# Nanobody design against a carrier domain-containing protein

The target is a carrier domain-containing protein, with the sequence: MNKGPVTDEAICQIIGSVIPKAAARGGITPDMDLRADLGIDSLALMSIVFVLEEQVGIDAFSKVEQFVGAEAVSDIIDIVRQS

Starting nanobody (numbered sequentially along the chain): QVQLVESGGGPVEAGGSLRLSCAASGRTSDKMLYAWFRQAPGKEREFLSVLIWDLNFASIADSVKGRFTMSRDPAKITVYLQMNGLKPEDTAVYYCAAASNSWFSSYEEMLRNMDWGQGTQVTVSS

All structures and binding effects here are computed predictions, not measurements.

## F57A

F57, in the binder's CDR2, lies against target F50, V51 and E54. With alanine in its place, the mutant ranks far lower than its parent, the starting design. It has no reliable pose, probably because a methyl group cannot cover the surface that the ring did.

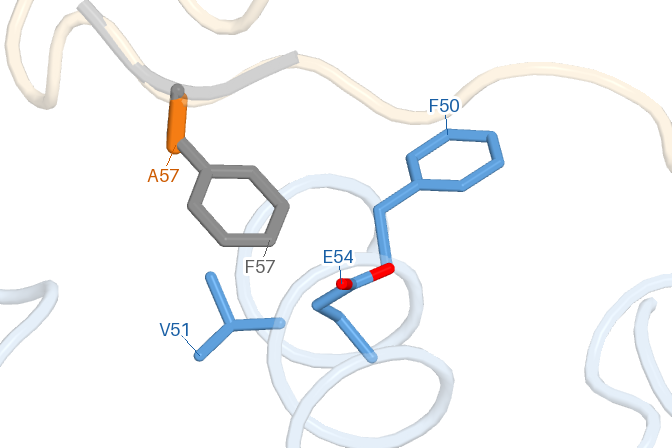
F57A laid onto the parent's pose near target F50, V51 and E54, with the old side chain gray, the new one orange and target residues blue. Throughout, dashed lines are the polar contacts of just the one model drawn; only those that persist from model to model count as bonds in the text.

## F57A, S102D and W103Y

The same alanine comes with two CDR3 edits. Binder S102 rests on target D41 and shares a backbone hydrogen bond with S42, while binder W103 contacts target R35 and D41. Computed binding goes down, and the pose is uncertain. The CDR3 pair apparently does not make up for losing F57.

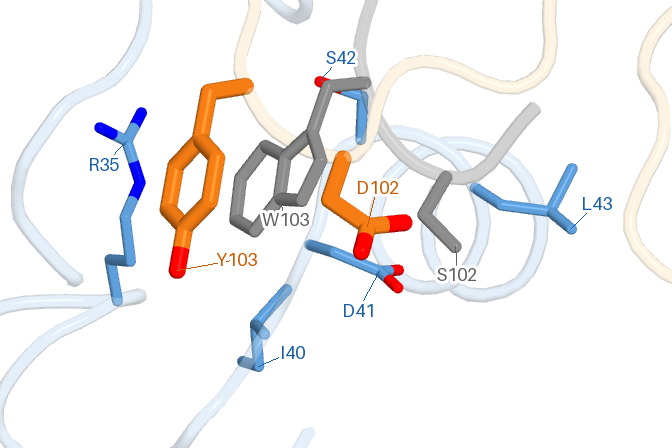
W103Y and S102D near target R35, I40, D41, S42 and L43.

## F57R

Arginine replaces the binder ring that sits on target F50, V51 and E54. This mutant ranks worse and cannot be placed with confidence. Arginine could in principle pair with target E54, but it may be a poor cover for the hydrophobic F50 and V51.

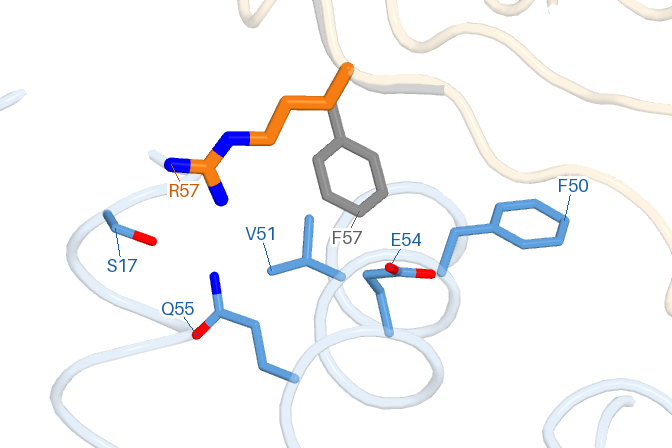
F57R laid onto the parent's pose near target S17, F50, V51, E54 and Q55.

## V50E, F57Y and S59Y

In CDR2, binder V50 and F57 both touch target F50, and binder S59 hydrogen-bonds to target E53. Computed binding falls sharply, with no dependable pose. A carboxylate beside target F50 and the loss of the serine's hydrogen bond are both plausible costs.

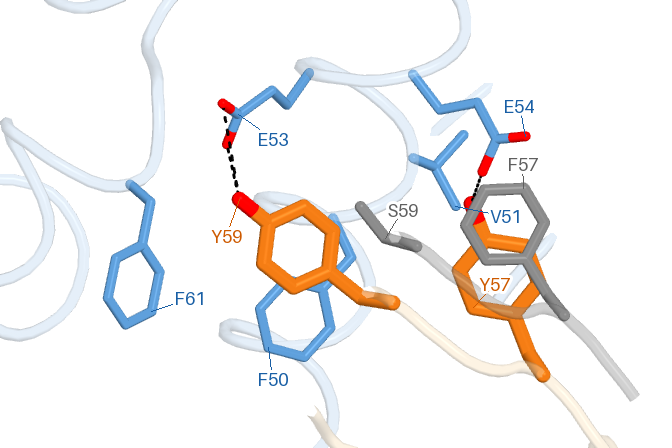
F57Y and S59Y near target F50, V51, E53, E54 and F61.

## F57S, N101Q and S102A

Binder F57 covers the patch around target F50, N101 grazes target L43, and S102 meets target D41 and S42. The mutant ranks much lower, and its placement is unresolved. Losing the ring could be enough to explain this, so little is learned about the CDR3 edits.

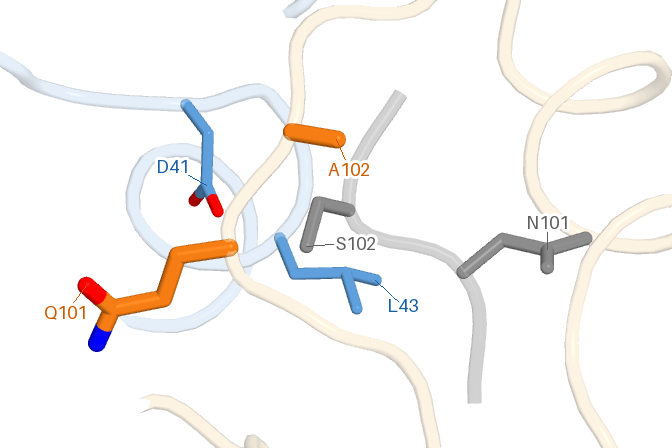
S102A and N101Q near target D41 and L43.

## F57A, W103Y and Y107W

Besides F57 on the target's F50 patch, this mutant changes binder W103, on target R35 and D41, and binder Y107, which touches target V64 and hydrogen-bonds to E65 through the backbone. It ranks higher and becomes the parent.

Binder A57 still touches target F50, Y103 adds target I40, and W107 spreads across target V64, E65 and V68. Binder L33 and I52 gain target M46 and framework F47 gains target V64, while some contacts go, including the hydrogen bond to target E53. Since F57A alone is costly, the CDR3 edits likely compensate through broader packing, though neither is tested alone.

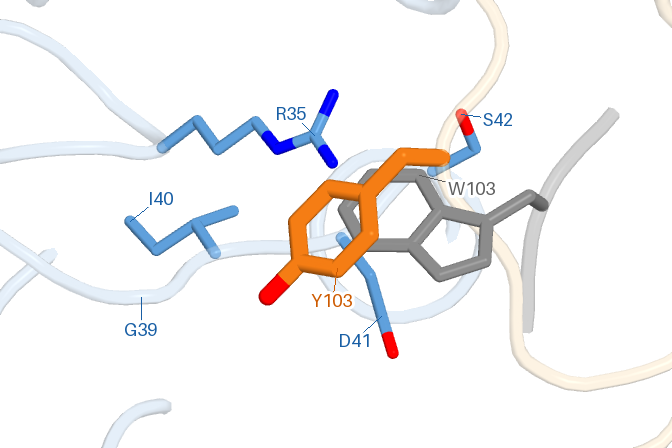
W103Y near target R35, G39, I40, D41 and S42.

## N113S

Binder N113, in CDR3, has no lasting contact with the target. Serine here ranks lower than the parent. It makes no steady contact either, but binder L33 leaves target L43, binder K65 loses a salt bridge to target D59, and binder F104 gains target S42. Any effect is presumably indirect.

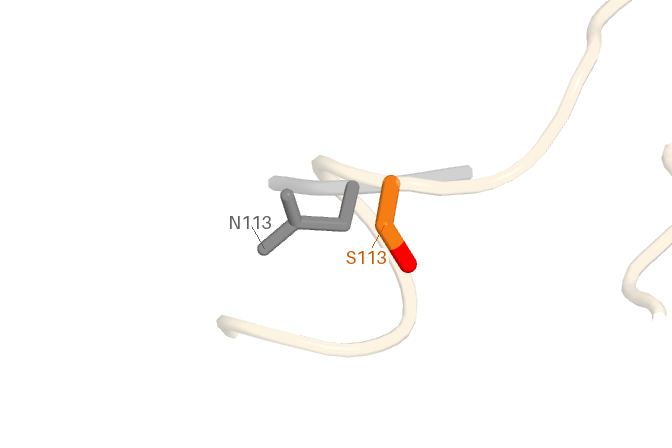
N113S, with no target residue close enough to draw.

## I52F, Y103W and S106F

Binder I52 sits on target M46 and F50, Y103 lies along target R35, I40 and D41, and S106 brushes target V68 and G69. With larger aromatics at all three, computed binding drops steeply. No trustworthy pose emerges. The starting design accommodates W103, so crowding by the phenylalanines is a reasonable suspect.

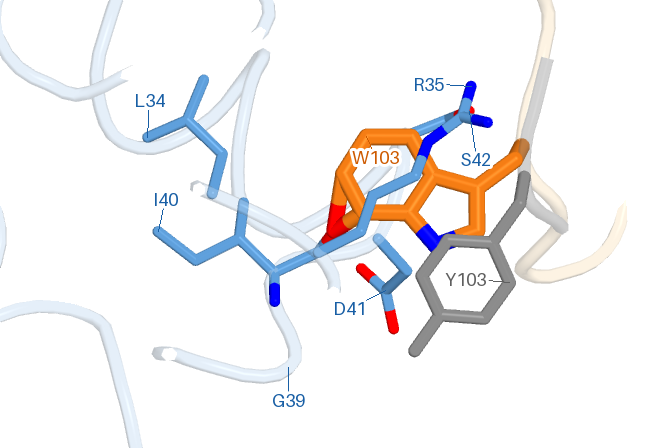
Y103W near target L34, R35, G39, I40, D41 and S42.

## I52L, D54Y and N101T

Binder I52 contacts target M46 and F50, D54 just reaches target S47, and N101 hydrogen-bonds to target D41 in this parent. The mutant ranks far worse and lacks a settled pose. Altered CDR2 shape against the target helix may be responsible, but the edits cannot be separated.

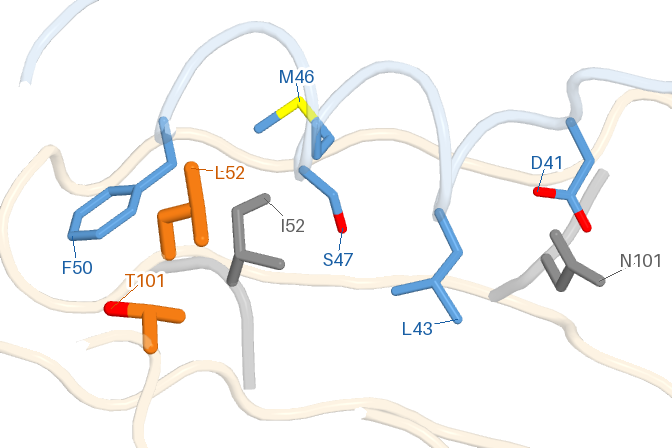
I52L and N101T near target D41, L43, M46, S47 and F50.

## N101Q, S106T and W107I

These CDR3 edits change N101, bonded to target D41; S106, at the edge of target V68; and W107, across target V64, E65 and V68. Computed binding goes far down, leaving the pose in doubt. Isoleucine probably cannot span the surface that tryptophan covers, although the other edits may contribute.

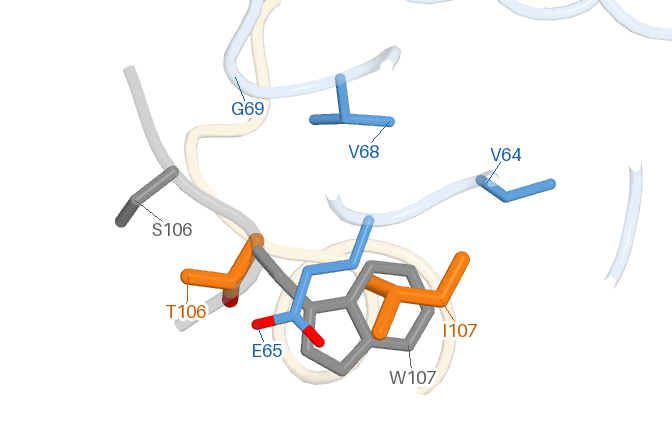
W107I and S106T near target V64, E65, V68 and G69.

## N101P, S102D and M114F

Binder N101 hydrogen-bonds to target D41, S102 pairs backbone to backbone with target S42, and M114 makes no steady contact. Computed binding goes up, and all three edits are carried forward.

Binder P101 gives up the D41 bond and rests on target L43. D102 keeps the backbone pairing with target S42 and adds further hydrogen bonding to it, while F114 stays off the target. Elsewhere, binder L33 trades target L43 for S42, and binder V50 gains target F61. Proline may stiffen CDR3 in a shape that suits S42, but no edit can be credited individually.

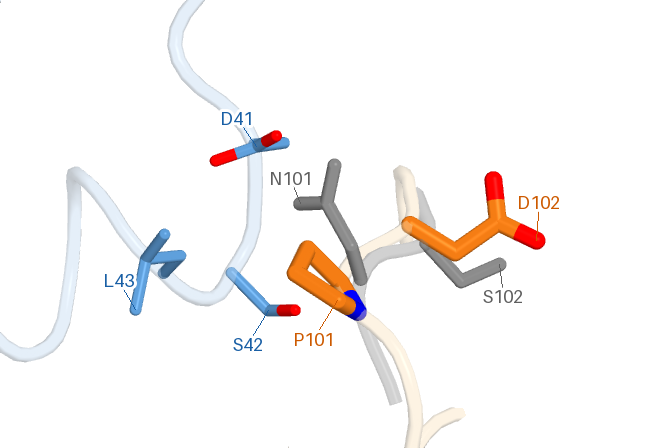
S102D and N101P near target D41, S42 and L43.

## I52G, P101V and S105R

Binder I52 now touches target L43, M46, S47 and F50, while P101 sits on target L43 and S105 skims target V68 and G69. This combination ranks far below the parent, without a convincing pose. Glycine likely leaves a gap against the helix, and valine may loosen CDR3.

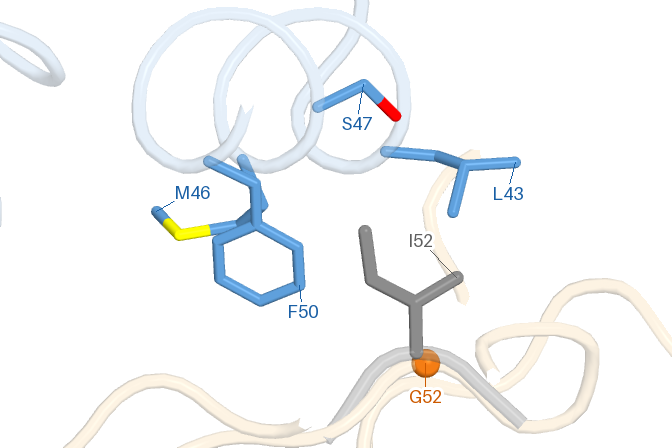
I52G laid onto the parent's pose near target L43, M46, S47 and F50.

## A57W, A58W and Y103S

Binder A57 touches target F50, and A58 only grazes it. Binder Y103 lies along target R35, G39, I40 and D41, hydrogen-bonding to the G39 backbone. The mutant ranks much worse, and no pose is well supported. Serine is probably too short to replace tyrosine, and adjacent tryptophans may overfill the space by target F50.

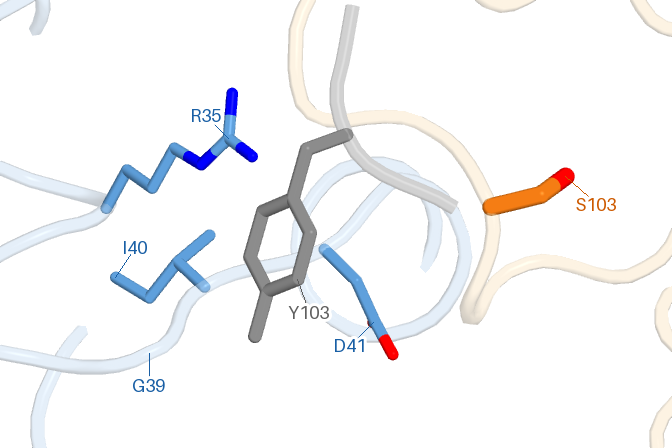
Y103S laid onto the parent's pose near target R35, G39, I40 and D41.

## I52T, S59I and S106Y

Binder I52 lines the target helix from L43 to F50, S59 touches target F50 and again bonds to E53, and S106 is marginally in contact with target V68. Computed binding declines heavily, and the pose is unclear. Isoleucine's side chain cannot hydrogen-bond to E53 and threonine offers less hydrophobic surface, either of which may matter.

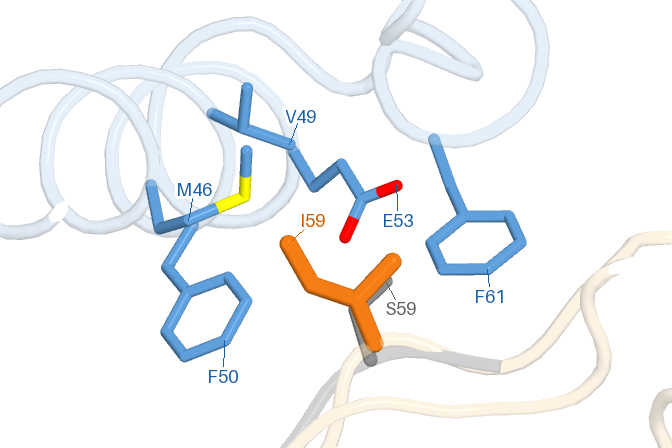
S59I laid onto the parent's pose near target M46, V49, F50, E53 and F61.

## A99L

Binder A99, at the start of CDR3, has no consistent target contact. The leucine mutant ranks better and takes over as parent. L99 only just reaches target S42. Binder L33 regains target L43, while binder V50, I52 and S59 lose their packing on target F50. These contacts do not readily explain the gain; leucine may instead support the loop from within.

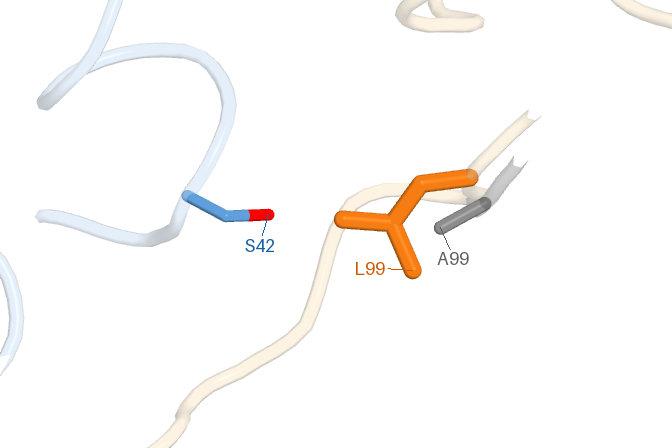
A99L near target S42.

## S100R

Binder S100 lightly touches target S42. With arginine, computed binding is essentially unchanged, and the parent stays. R100 makes no steady contact, suggesting that it points into solvent.

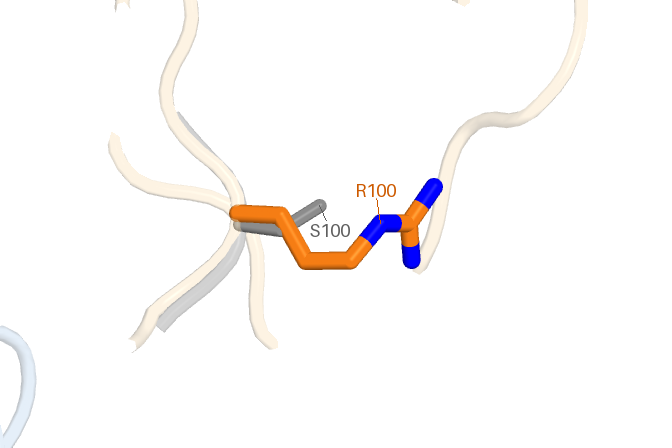
S100R, with no target residue near enough to show.

## N113S

Binder N113 is still clear of the target in the current parent. Serine now ranks about level and is not kept. It again makes no lasting contact, so its earlier cost seems to depend on the surrounding sequence.

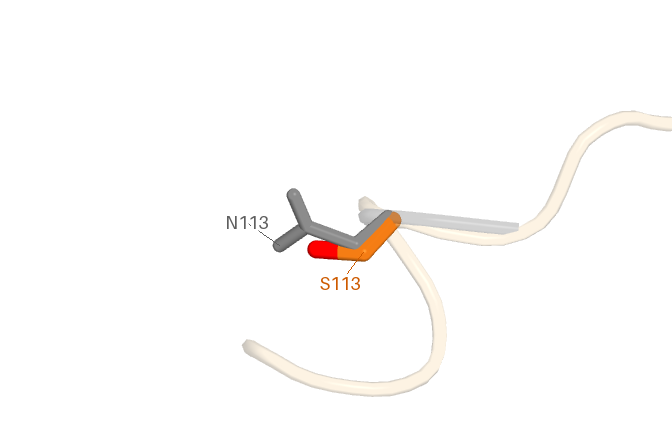
N113S, with no target residue within drawing distance.

## L33E, I52L and A58T

Binder L33, in CDR1, rests on target S42, L43 and M46. Binder I52 contacts target M46 and S47, and A58 grazes target F50. The mutant ranks far lower.

Binder E33 hydrogen-bonds to target S42 and the L43 backbone but loses M46. L52 touches target L43, M46 and F50, T58 still only grazes F50, and binder V50 and S59 return to it. Burying a charge beside hydrophobic residues may cost more than the new bonds repay, though I52L could also contribute.

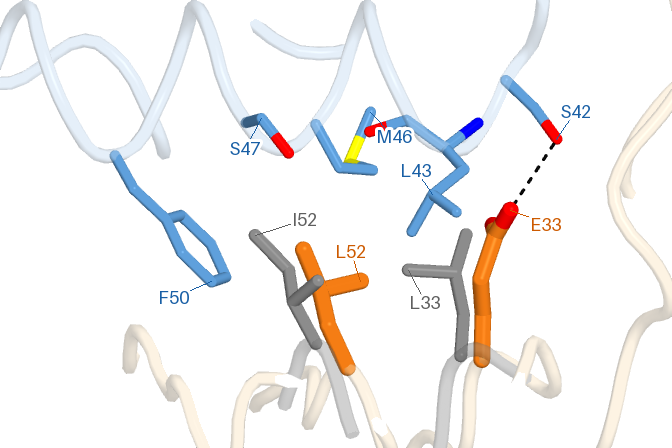
L33E and I52L near target S42, L43, M46, S47 and F50.

## Final design

The best design carries F57A, A99L, N101P, S102D, W103Y, Y107W and M114F. It ranks far higher than the starting nanobody, and its predicted interface is confident.

Its sequence: QVQLVESGGGPVEAGGSLRLSCAASGRTSDKMLYAWFRQAPGKEREFLSVLIWDLNAASIADSVKGRFTMSRDPAKITVYLQMNGLKPEDTAVYYCAALSPDYFSSWEEMLRNFDWGQGTQVTVSS

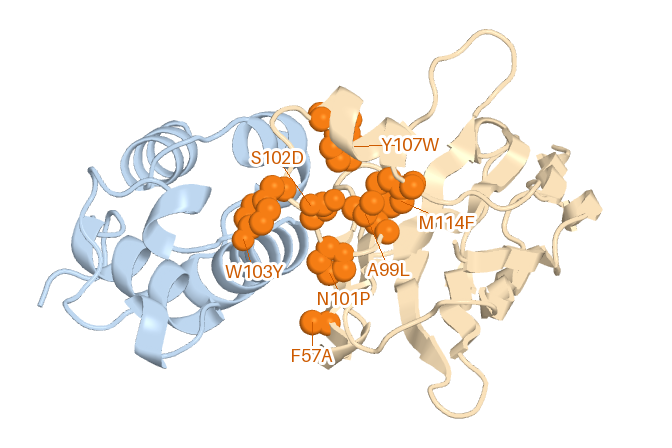
The final complex, with the target pale blue, the binder pale orange and side chains that differ from the start as orange spheres.

## What the target wants

The predictions favor hydrophobic cover for the target's helical S42, L43 and M46, supplied by binder L33, I52, P101, F104 and M110. Binder F47, V50 and W107 extend that cover to target F61 and V64, with a broad aromatic preferred at 107. Polar anchors complete the interface: binder Y103 bonds to the backbone of the target's G39 loop, D102 to target S42, and S59 to target E53.

At binder 57, the predictions favor phenylalanine in the starting sequence, while alanine works alongside Y103 and W107. Leucine at 99 is the only single edit that helps, despite minimal contact.

The modelled results argue against charges at binder 33 and 50, replacing I52, shrinking the aromatics at 103 and 107, and adding bulk at 58, 59 or 106. These warnings come from combined edits, so each is tentative. Changes at binder 100 and 113 bring no predicted gain.